A binder for this site on an N-acetyltransferase from Micromonosporaceae faces a problem of mixed chemistry. Arginines, acidic side chains and aromatic rings share one surface, and covering any charged group costs it water that the binder must somehow replace.

The target sequence: MRVRPATVEDAAAIATVHVRTWQLTYRNQIPQVYLEQLDVTTRREQWQRRLRTRPAAVVLVLEHETAGVVGFVAAEAGEVQAIYILPAFQGRGGGRRLMSAALDALRAGGDEGATLWVLATNEPARRFYEAGGWHPDGTTRTEDFGGEPVEELRYRRRSTIAE

The starting binder, a nanobody: QVQLVETGGGLVQTGGSLRLSCKASGRTSDVESIGWFRQAPGKERDFVAKISWSSGVKTYADSVKGRFTISRDNASNMVYLLMNNLKPEDTAVYYCAASITFLNPYVNEKLFDYWGQGTQVTVSS

Folding the sequences together gives this model.
């Protein structure tokens, strides 16, 4: 598997990864009605627009030799906004490679560190981030899904920690 | 281009309420979310609340959770911030902001593409 910049032609594959992993990852953490509203066709159009209109944003894909795009990372303005890999391809170091490449790209664009948000209940993601040198920075927020509060934690990592 | 105009600011006593309004105009079909930020004198701008245009999911800063309510009226392109149980530390200029970024969730002001002029809220002791 290799990491490469996304192109507009990747929008359909990214949308599929995004919707499928979101629905699986957040089951029992986000109300089912909101997960069921996720639509691959709508998400493809959103990704096409983002890839065309925000060329400075970082979007990288994890490409498998035979399966094609199996993961992605998106980052902008010092924030890693999304990182997802299809379940069958997790646990193979692809997440670390996507994250490393995204942090390198943010640093090249002038960002000295990075933040991300993770659901407080998403223990697997929190373990992945902490193993990669991310730490909660004490900032939290609450999203309201139709009366259901969901807490998120901000994590921070220095882009130059190895220096 | 999206234009945002805030109204409803003013002076209110501690424990009081205000409702801020934000009117969006222009290319509003590109907007994915609208939110409120605030800035007290000599401080950095802080996130207050956001609402996703498509899903209606609301995000609140912990400092305002339970006291402030964000809502929208899609027919009029209006977003409201109902502020209850106001405290002196809520004194600030309040800004409406719009993002065309669909990636959720975010409170990073650098990801908000359009900003209003601001409206002053002053909470007296």

Numbering runs sequentially along each chain, without an antibody scheme. All structures and all shifts in binding described here are computed, and none has been checked by experiment. Each design is compared with the template, the best binder so far. Substitutions are always in the nanobody, and the partners they touch belong to the target.

We begin with Ser55Glu/Leu103Ile/Asn104Glu. In CDR2, Ser55 grazes target Tyr34; in CDR3, Leu103 packs against Trp47, Arg50 and Gln81, and Asn104 hardly reaches Glu143. The combination is expected to reduce affinity. Glu55 bonds to Tyr34 and Arg43, Ile103 keeps the leucine's partners, and Glu104 hydrogen-bonds to His18 and Trp22. Binder Phe102 loses Arg50 and Asn108 loses its bond to Glu79, which may offset these gains.

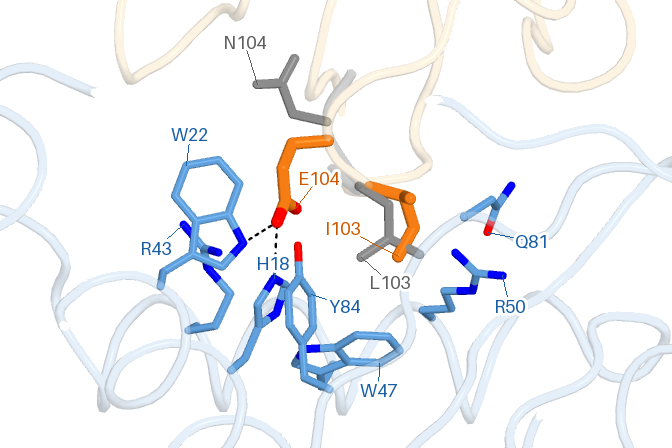
Leu103Ile and Asn104Glu near target His18, Trp22, Trp47 and Arg50, with old side chains gray, new ones orange and target residues blue. Dashes in these pictures mark polar contacts in a single prediction; the text counts only contacts that most of the models share.

Ile100Arg/Val107Thr alters two CDR3 residues, one brushing target Arg54 and the other resting on Trp117 and Arg141. The design is far less likely to bind, by the model, and has no reliable pose. Repulsion between the new arginine and target Arg54 is possible, but there are no contacts to judge by.

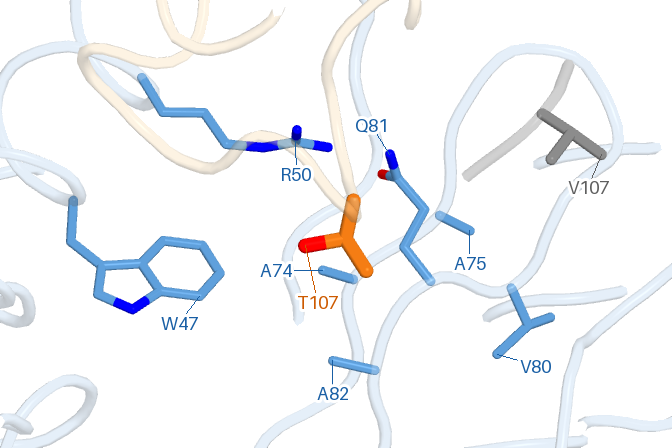
Val107Thr, laid onto the template's pose, with target Trp47, Arg50, Val80 and Gln81.

Leu103Asn/Lys110Leu replaces the leucine lying against target Trp47, Arg50 and Gln81, and a lysine that touches Ala77. It is predicted to destabilize the complex severely. No trustworthy pose emerges, so the loss of nonpolar packing at 103 is only a candidate explanation.

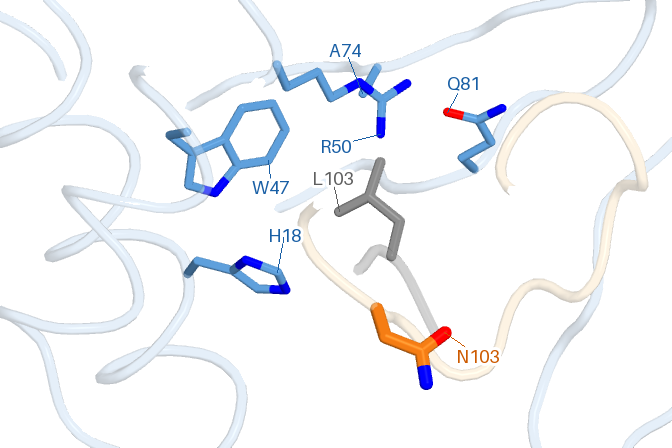
Leu103Asn with target His18, Trp47, Arg50 and Gln81.

In Glu32Leu/Leu103Tyr/Tyr106Arg, the same leucine changes along with CDR1's Glu32, which forms a salt bridge to target Arg49, and Tyr106, which skims Glu79 and Arg141. Affinity is expected to fall sharply. Again the binder cannot be placed with confidence, and the removed salt bridge, added bulk and new charge cannot be separated.

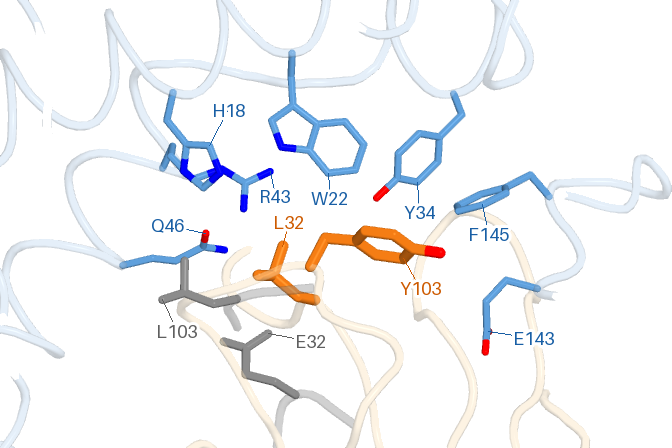
Leu103Tyr and Glu32Leu with target His18, Trp22, Arg43 and Gln46.

Ser55Glu/Thr101Val/Pro105Ser changes three lightly engaged residues: Ser55 beside target Tyr34, Thr101 near Arg50, Arg54 and Gln81, and Pro105 near Glu79, Trp117 and Arg141. This is predicted to stabilize the complex, and it becomes the template. Glu55 hydrogen-bonds to Tyr34 and pairs with Arg43, while Val101 packs against Arg54. Ser105 bonds to Glu79 and, through its backbone, to Arg141. Proline has neither a hydroxyl nor a backbone NH, so serine plausibly suits this polar patch better, though the three substitutions share the credit.

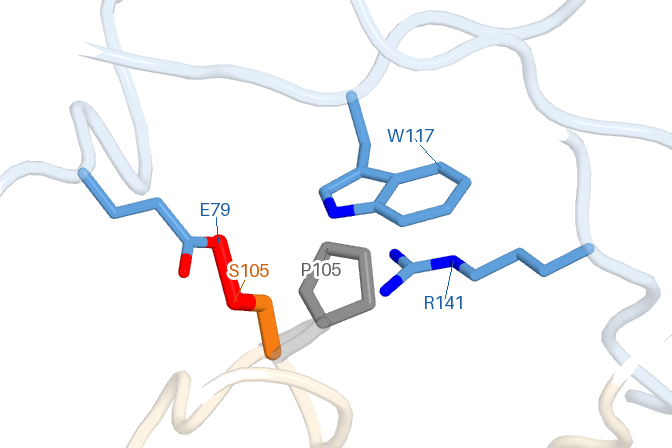
Pro105Ser with target Glu79, Trp117 and Arg141, the old binder laid onto the new pose.

Next comes Thr59Ala/Val107Ala/Asn108Gly. Thr59 in CDR2 packs against target Arg141 and hydrogen-bonds to Glu143, Val107 lies on Trp117, and Asn108 bonds to Glu79 and the Ala77 backbone. The model makes this design much less likely to bind. Ala59 retains only packing with Glu143, and the other two scarcely reach the target. Losing three hydrogen bonds probably contributes.

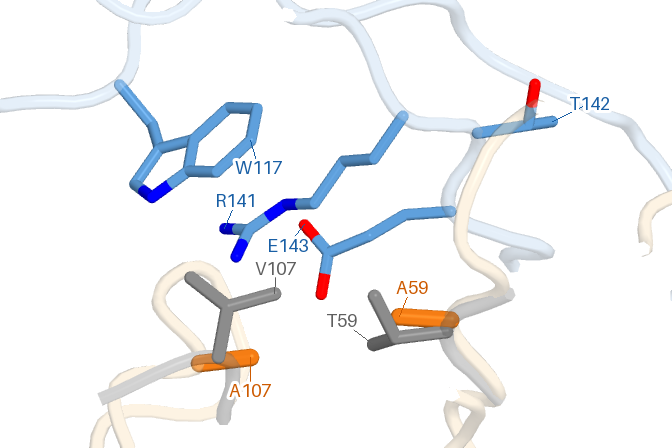
Thr59Ala and Val107Ala with target Trp117, Arg141 and Glu143.

Ser33Ala/Asn104Glu pairs a CDR1 serine that has no steady partner with an asparagine that only brushes target Gln81. The pair is expected to enhance affinity and is carried forward. Ala33 still makes no lasting contact, but Glu104 hydrogen-bonds to His18, packs against Gln81 and Ala82, and forms a salt bridge with Arg50. Its reach and charge seem the likelier cause, although an indirect effect of Ala33 remains possible. Both Glu55 and Glu104 appeared in the first design, so a poor combination can contain substitutions that serve well in other company.

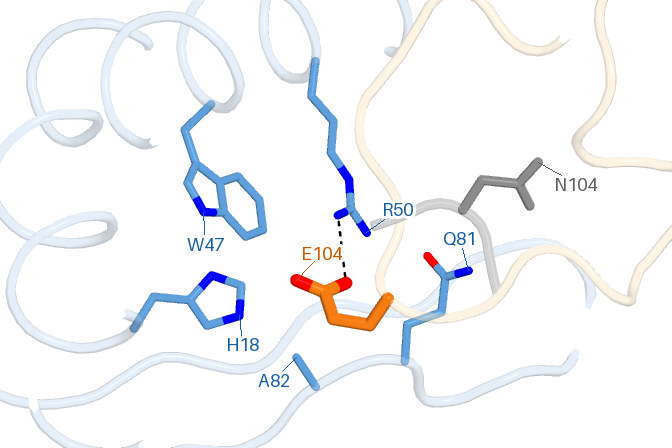
Asn104Glu with target His18, Arg50, Gln81 and Ala82, the old binder laid onto the new pose.

Gly56Arg/Lys110His replaces a CDR2 glycine just touching target Asp144 and the lysine against Ala77. Strong destabilization of the complex is predicted. Arg56 bonds to Gln37 and the backbones of Tyr34 and Gly146, but binder Glu55 loses Tyr34, and His110 nearly leaves Ala77. The arginine may win its contacts at its neighbor's expense.

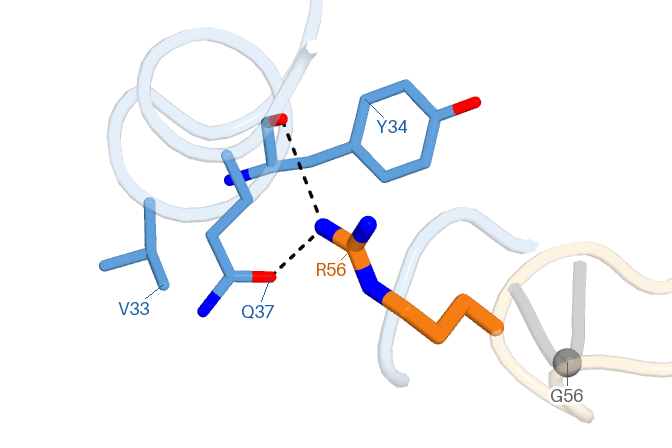
Gly56Arg with target Val33, Tyr34 and Gln37.

Thr59Val/Ser105Ile removes two hydroxyls, one bonded to target Glu143 and the other to Glu79 and Arg141. This is expected to reduce affinity greatly. Val59 keeps the threonine's packing, and Ile105 packs against Trp117, Arg141, Glu143 and Glu152, but the side-chain hydrogen bonds are gone. Covering charged groups with hydrocarbon probably costs more than the packing returns.

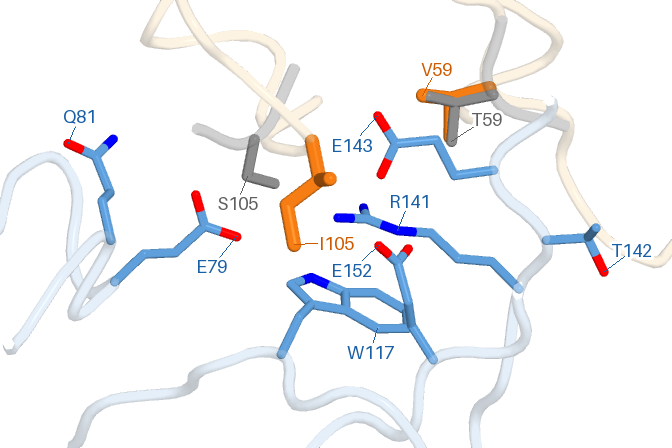
Ser105Ile and Thr59Val with target Glu79, Trp117, Arg141 and Glu143.

With Lys50Arg/Ile100Glu, the starting points are a CDR2 lysine paired with target Glu143 and an isoleucine whose backbone bonds to Arg49. The result is less likely to bind, by the model. The new arginine preserves the salt bridge, but Glu100 finds no steady partner, and binder Phe102 and Glu104 lose their bonds to target Arg50. This suggests a shift in CDR3.

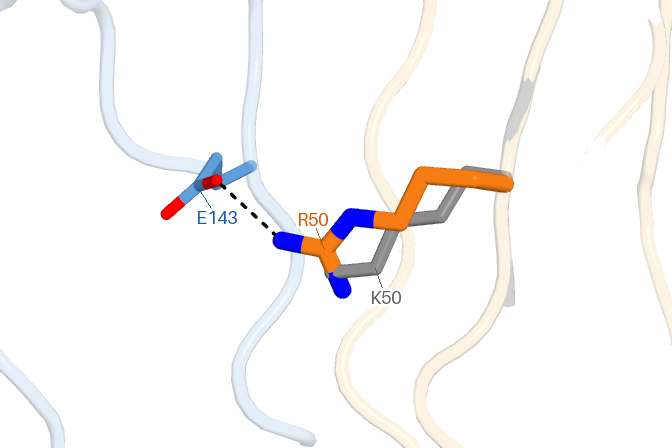
Lys50Arg with target Glu143.

Tyr106Leu/Val107Ser changes a tyrosine now without steady contact and the valine on target Trp117 and Arg141. The complex is predicted to be more stable, and this design takes over as the template. Leu106 just grazes Arg141, while Ser107 hydrogen-bonds to it. Binder Glu104 also gains packing with Trp22 and Tyr84 and a hydrogen bond to the latter. The smaller side chains may let the loop settle differently, though neither is tested alone.

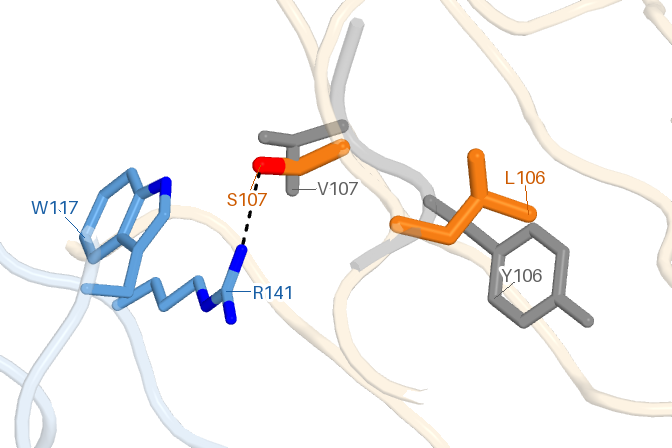
Val107Ser and Tyr106Leu with target Trp117 and Arg141.

Glu32Leu/Ser107Glu replaces that serine, bonded to target Arg141, and a glutamate that now only skims Gln46. A large drop in affinity is expected. Leu32 makes little contact. Glu107 forms a salt bridge with Arg141 but also comes close to Glu79, whose repulsion may outweigh the gain, and binder Glu55 loses its pairing with Arg43.

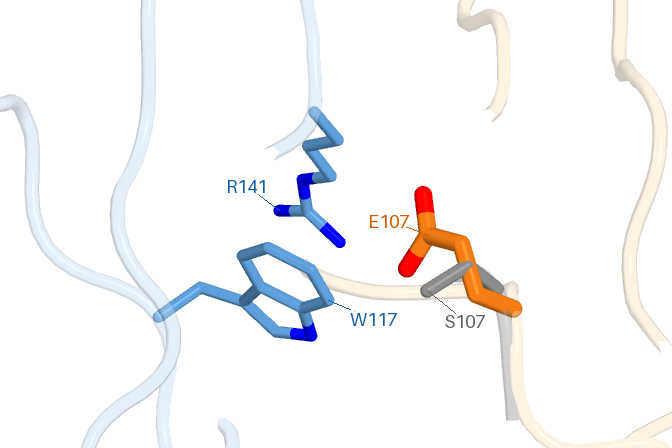
Ser107Glu with target Trp117 and Arg141.

Val101Trp/Asp113Glu enlarges two CDR3 residues: the valine packed against target Arg50, Thr53 and Arg54, and the aspartate paired with Arg54. By the model, binding becomes far less likely. Glu113 keeps the salt bridge, but Trp101 loses Thr53, and binder Glu104 loses packing with His18 and Tyr84. The bulky ring may displace the loop.

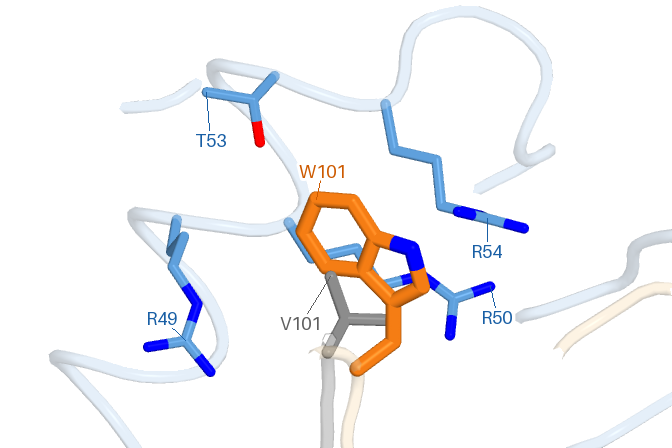
Val101Trp with target Arg49, Arg50, Thr53 and Arg54.

In Ser54Arg/Gly56Leu/Ser107Leu, the two CDR2 residues lightly touch target Gln46 and Asp144, respectively, and Ser107 bonds to Arg141. The design is predicted to destabilize the complex markedly. The new arginine meets Thr42 but approaches the like charge of Arg49, Leu56 adds little, and Leu107 trades a hydrogen bond for packing on Trp117 and Arg141. Both the repulsion and the lost bond could contribute.

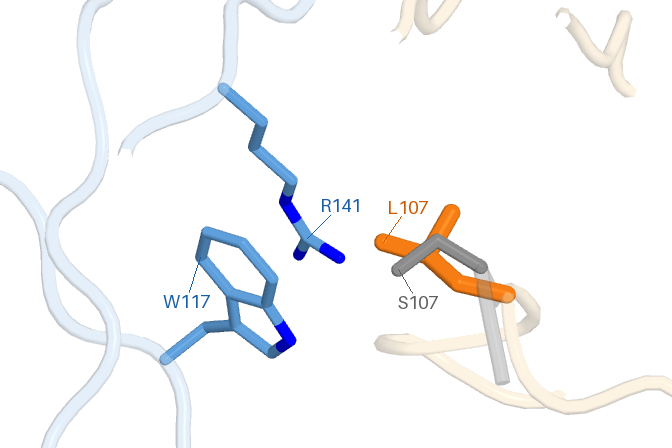
Ser107Leu with target Trp117 and Arg141.

Consider Glu55Gln/Ile100Leu/Phe102Gly. Glu55 engages target Tyr34 and Arg43, the Ile100 backbone bonds to Arg49, and Phe102 lies against Arg43 and Gln46 with a backbone bond to Arg50. Expected affinity is much lower. Gln55 keeps Tyr34 but cannot form the salt bridge, and Leu100 and Gly102 have almost no contact. Stripping both partners from Arg43 is one likely cause.

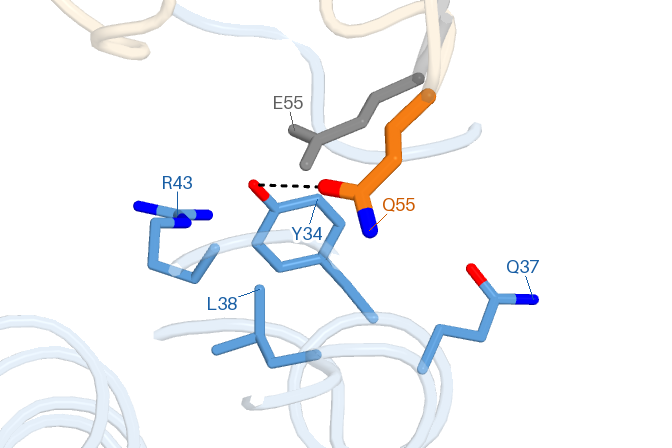
Glu55Gln with target Tyr34, Gln37, Leu38 and Arg43.

Ser99Ala/Leu103Ile alters a CDR3 serine at the edge of target Arg54 and the leucine against Arg50. Predicted affinity is essentially unchanged, and the template stays. Ala99 has no steady partner, while Ile103 keeps Arg50 and adds Gln81. Position 103 apparently tolerates a nonpolar side chain of the same size.

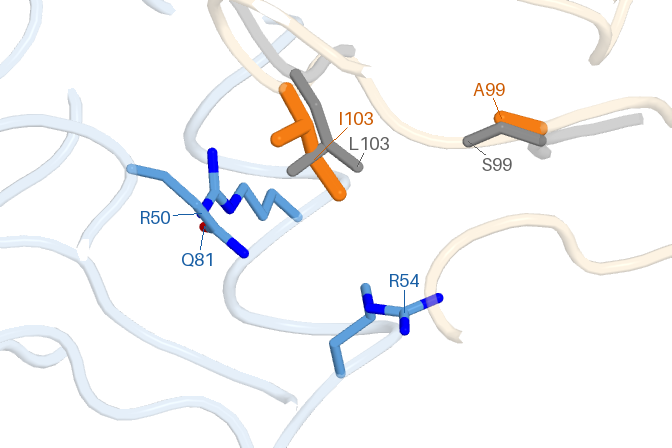
Leu103Ile and Ser99Ala with target Arg50, Arg54 and Gln81.

Phe102Gln/Ser105Tyr replaces the ring against target Arg43 and Gln46, and the serine bonded to Glu79, Arg141 and the polar neighbor Gln81. The model finds it much less likely to bind. Gln102 retains only Gln46. Tyr105 bonds to Tyr26 and packs widely, including on Trp117 and Leu119, but neither it nor binder Asn108 now bonds to Glu79. As with isoleucine, a large residue at 105 seems to disrupt the polar network.

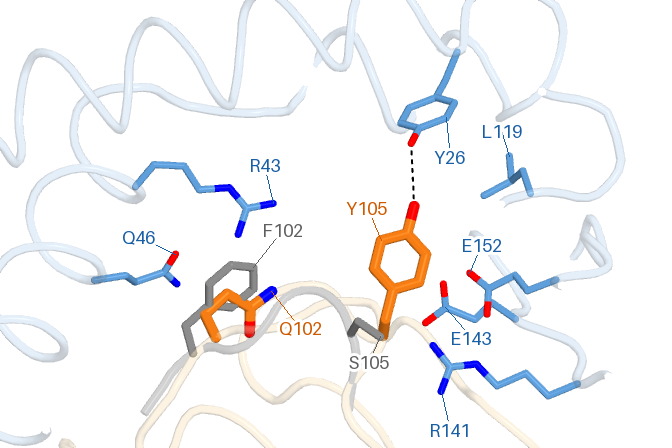
Ser105Tyr and Phe102Gln with target Tyr26, Arg43, Gln46, Leu119 and Arg141.

The best design overall carries Ser33Ala/Ser55Glu/Thr101Val/Asn104Glu/Pro105Ser/Tyr106Leu/Val107Ser. It has a confidently modelled interface and is predicted to be a far better binder than the starting nanobody.

Its sequence: QVQLVETGGGLVQTGGSLRLSCKASGRTSDVEAIGWFRQAPGKERDFVAKISWSEGVKTYADSVKGRFTISRDNASNMVYLLMNNLKPEDTAVYYCAASIVFLESLSNEKLFDYWGQGTQVTVSS

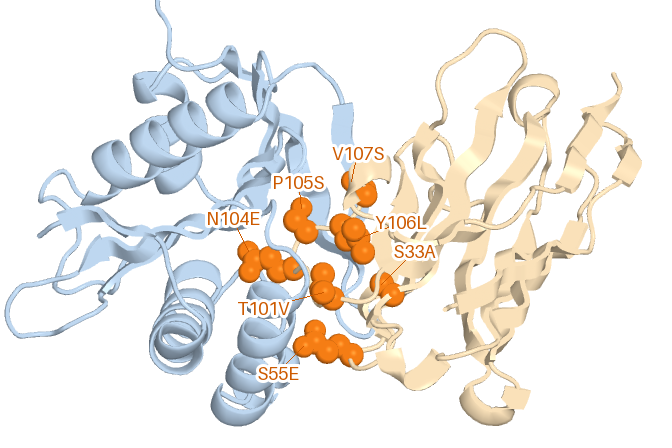
The final complex, with the target pale blue, the binder pale orange and side chains that differ from the start as orange spheres.

What does this target want? Since every design changes several residues, each preference is an inference. The predictions favor acids with well-placed partners: binder Glu55 at target Tyr34 and Arg43, Glu104 among His18, Trp22 and Tyr84, and Asp30 and Asp113 at Arg49 and Arg54. Along the target's arginine-rich helix they favor nonpolar side chains, with a compact valine at 101, phenylalanine at 102 and leucine or isoleucine at 103.

Around target Glu79, Arg141 and Glu143, the predictions favor small hydrogen-bonding residues: binder Thr59, Ser105, Ser107 and Asn108. Beside them, the backbones of binder Lys58 and Tyr60 bond to target Asp144 and Thr142 from start to finish. The modelled results argue against bulk at 56, 101 and 105, against new charges near like charges, and against giving up these hydrogen bonds for extra packing.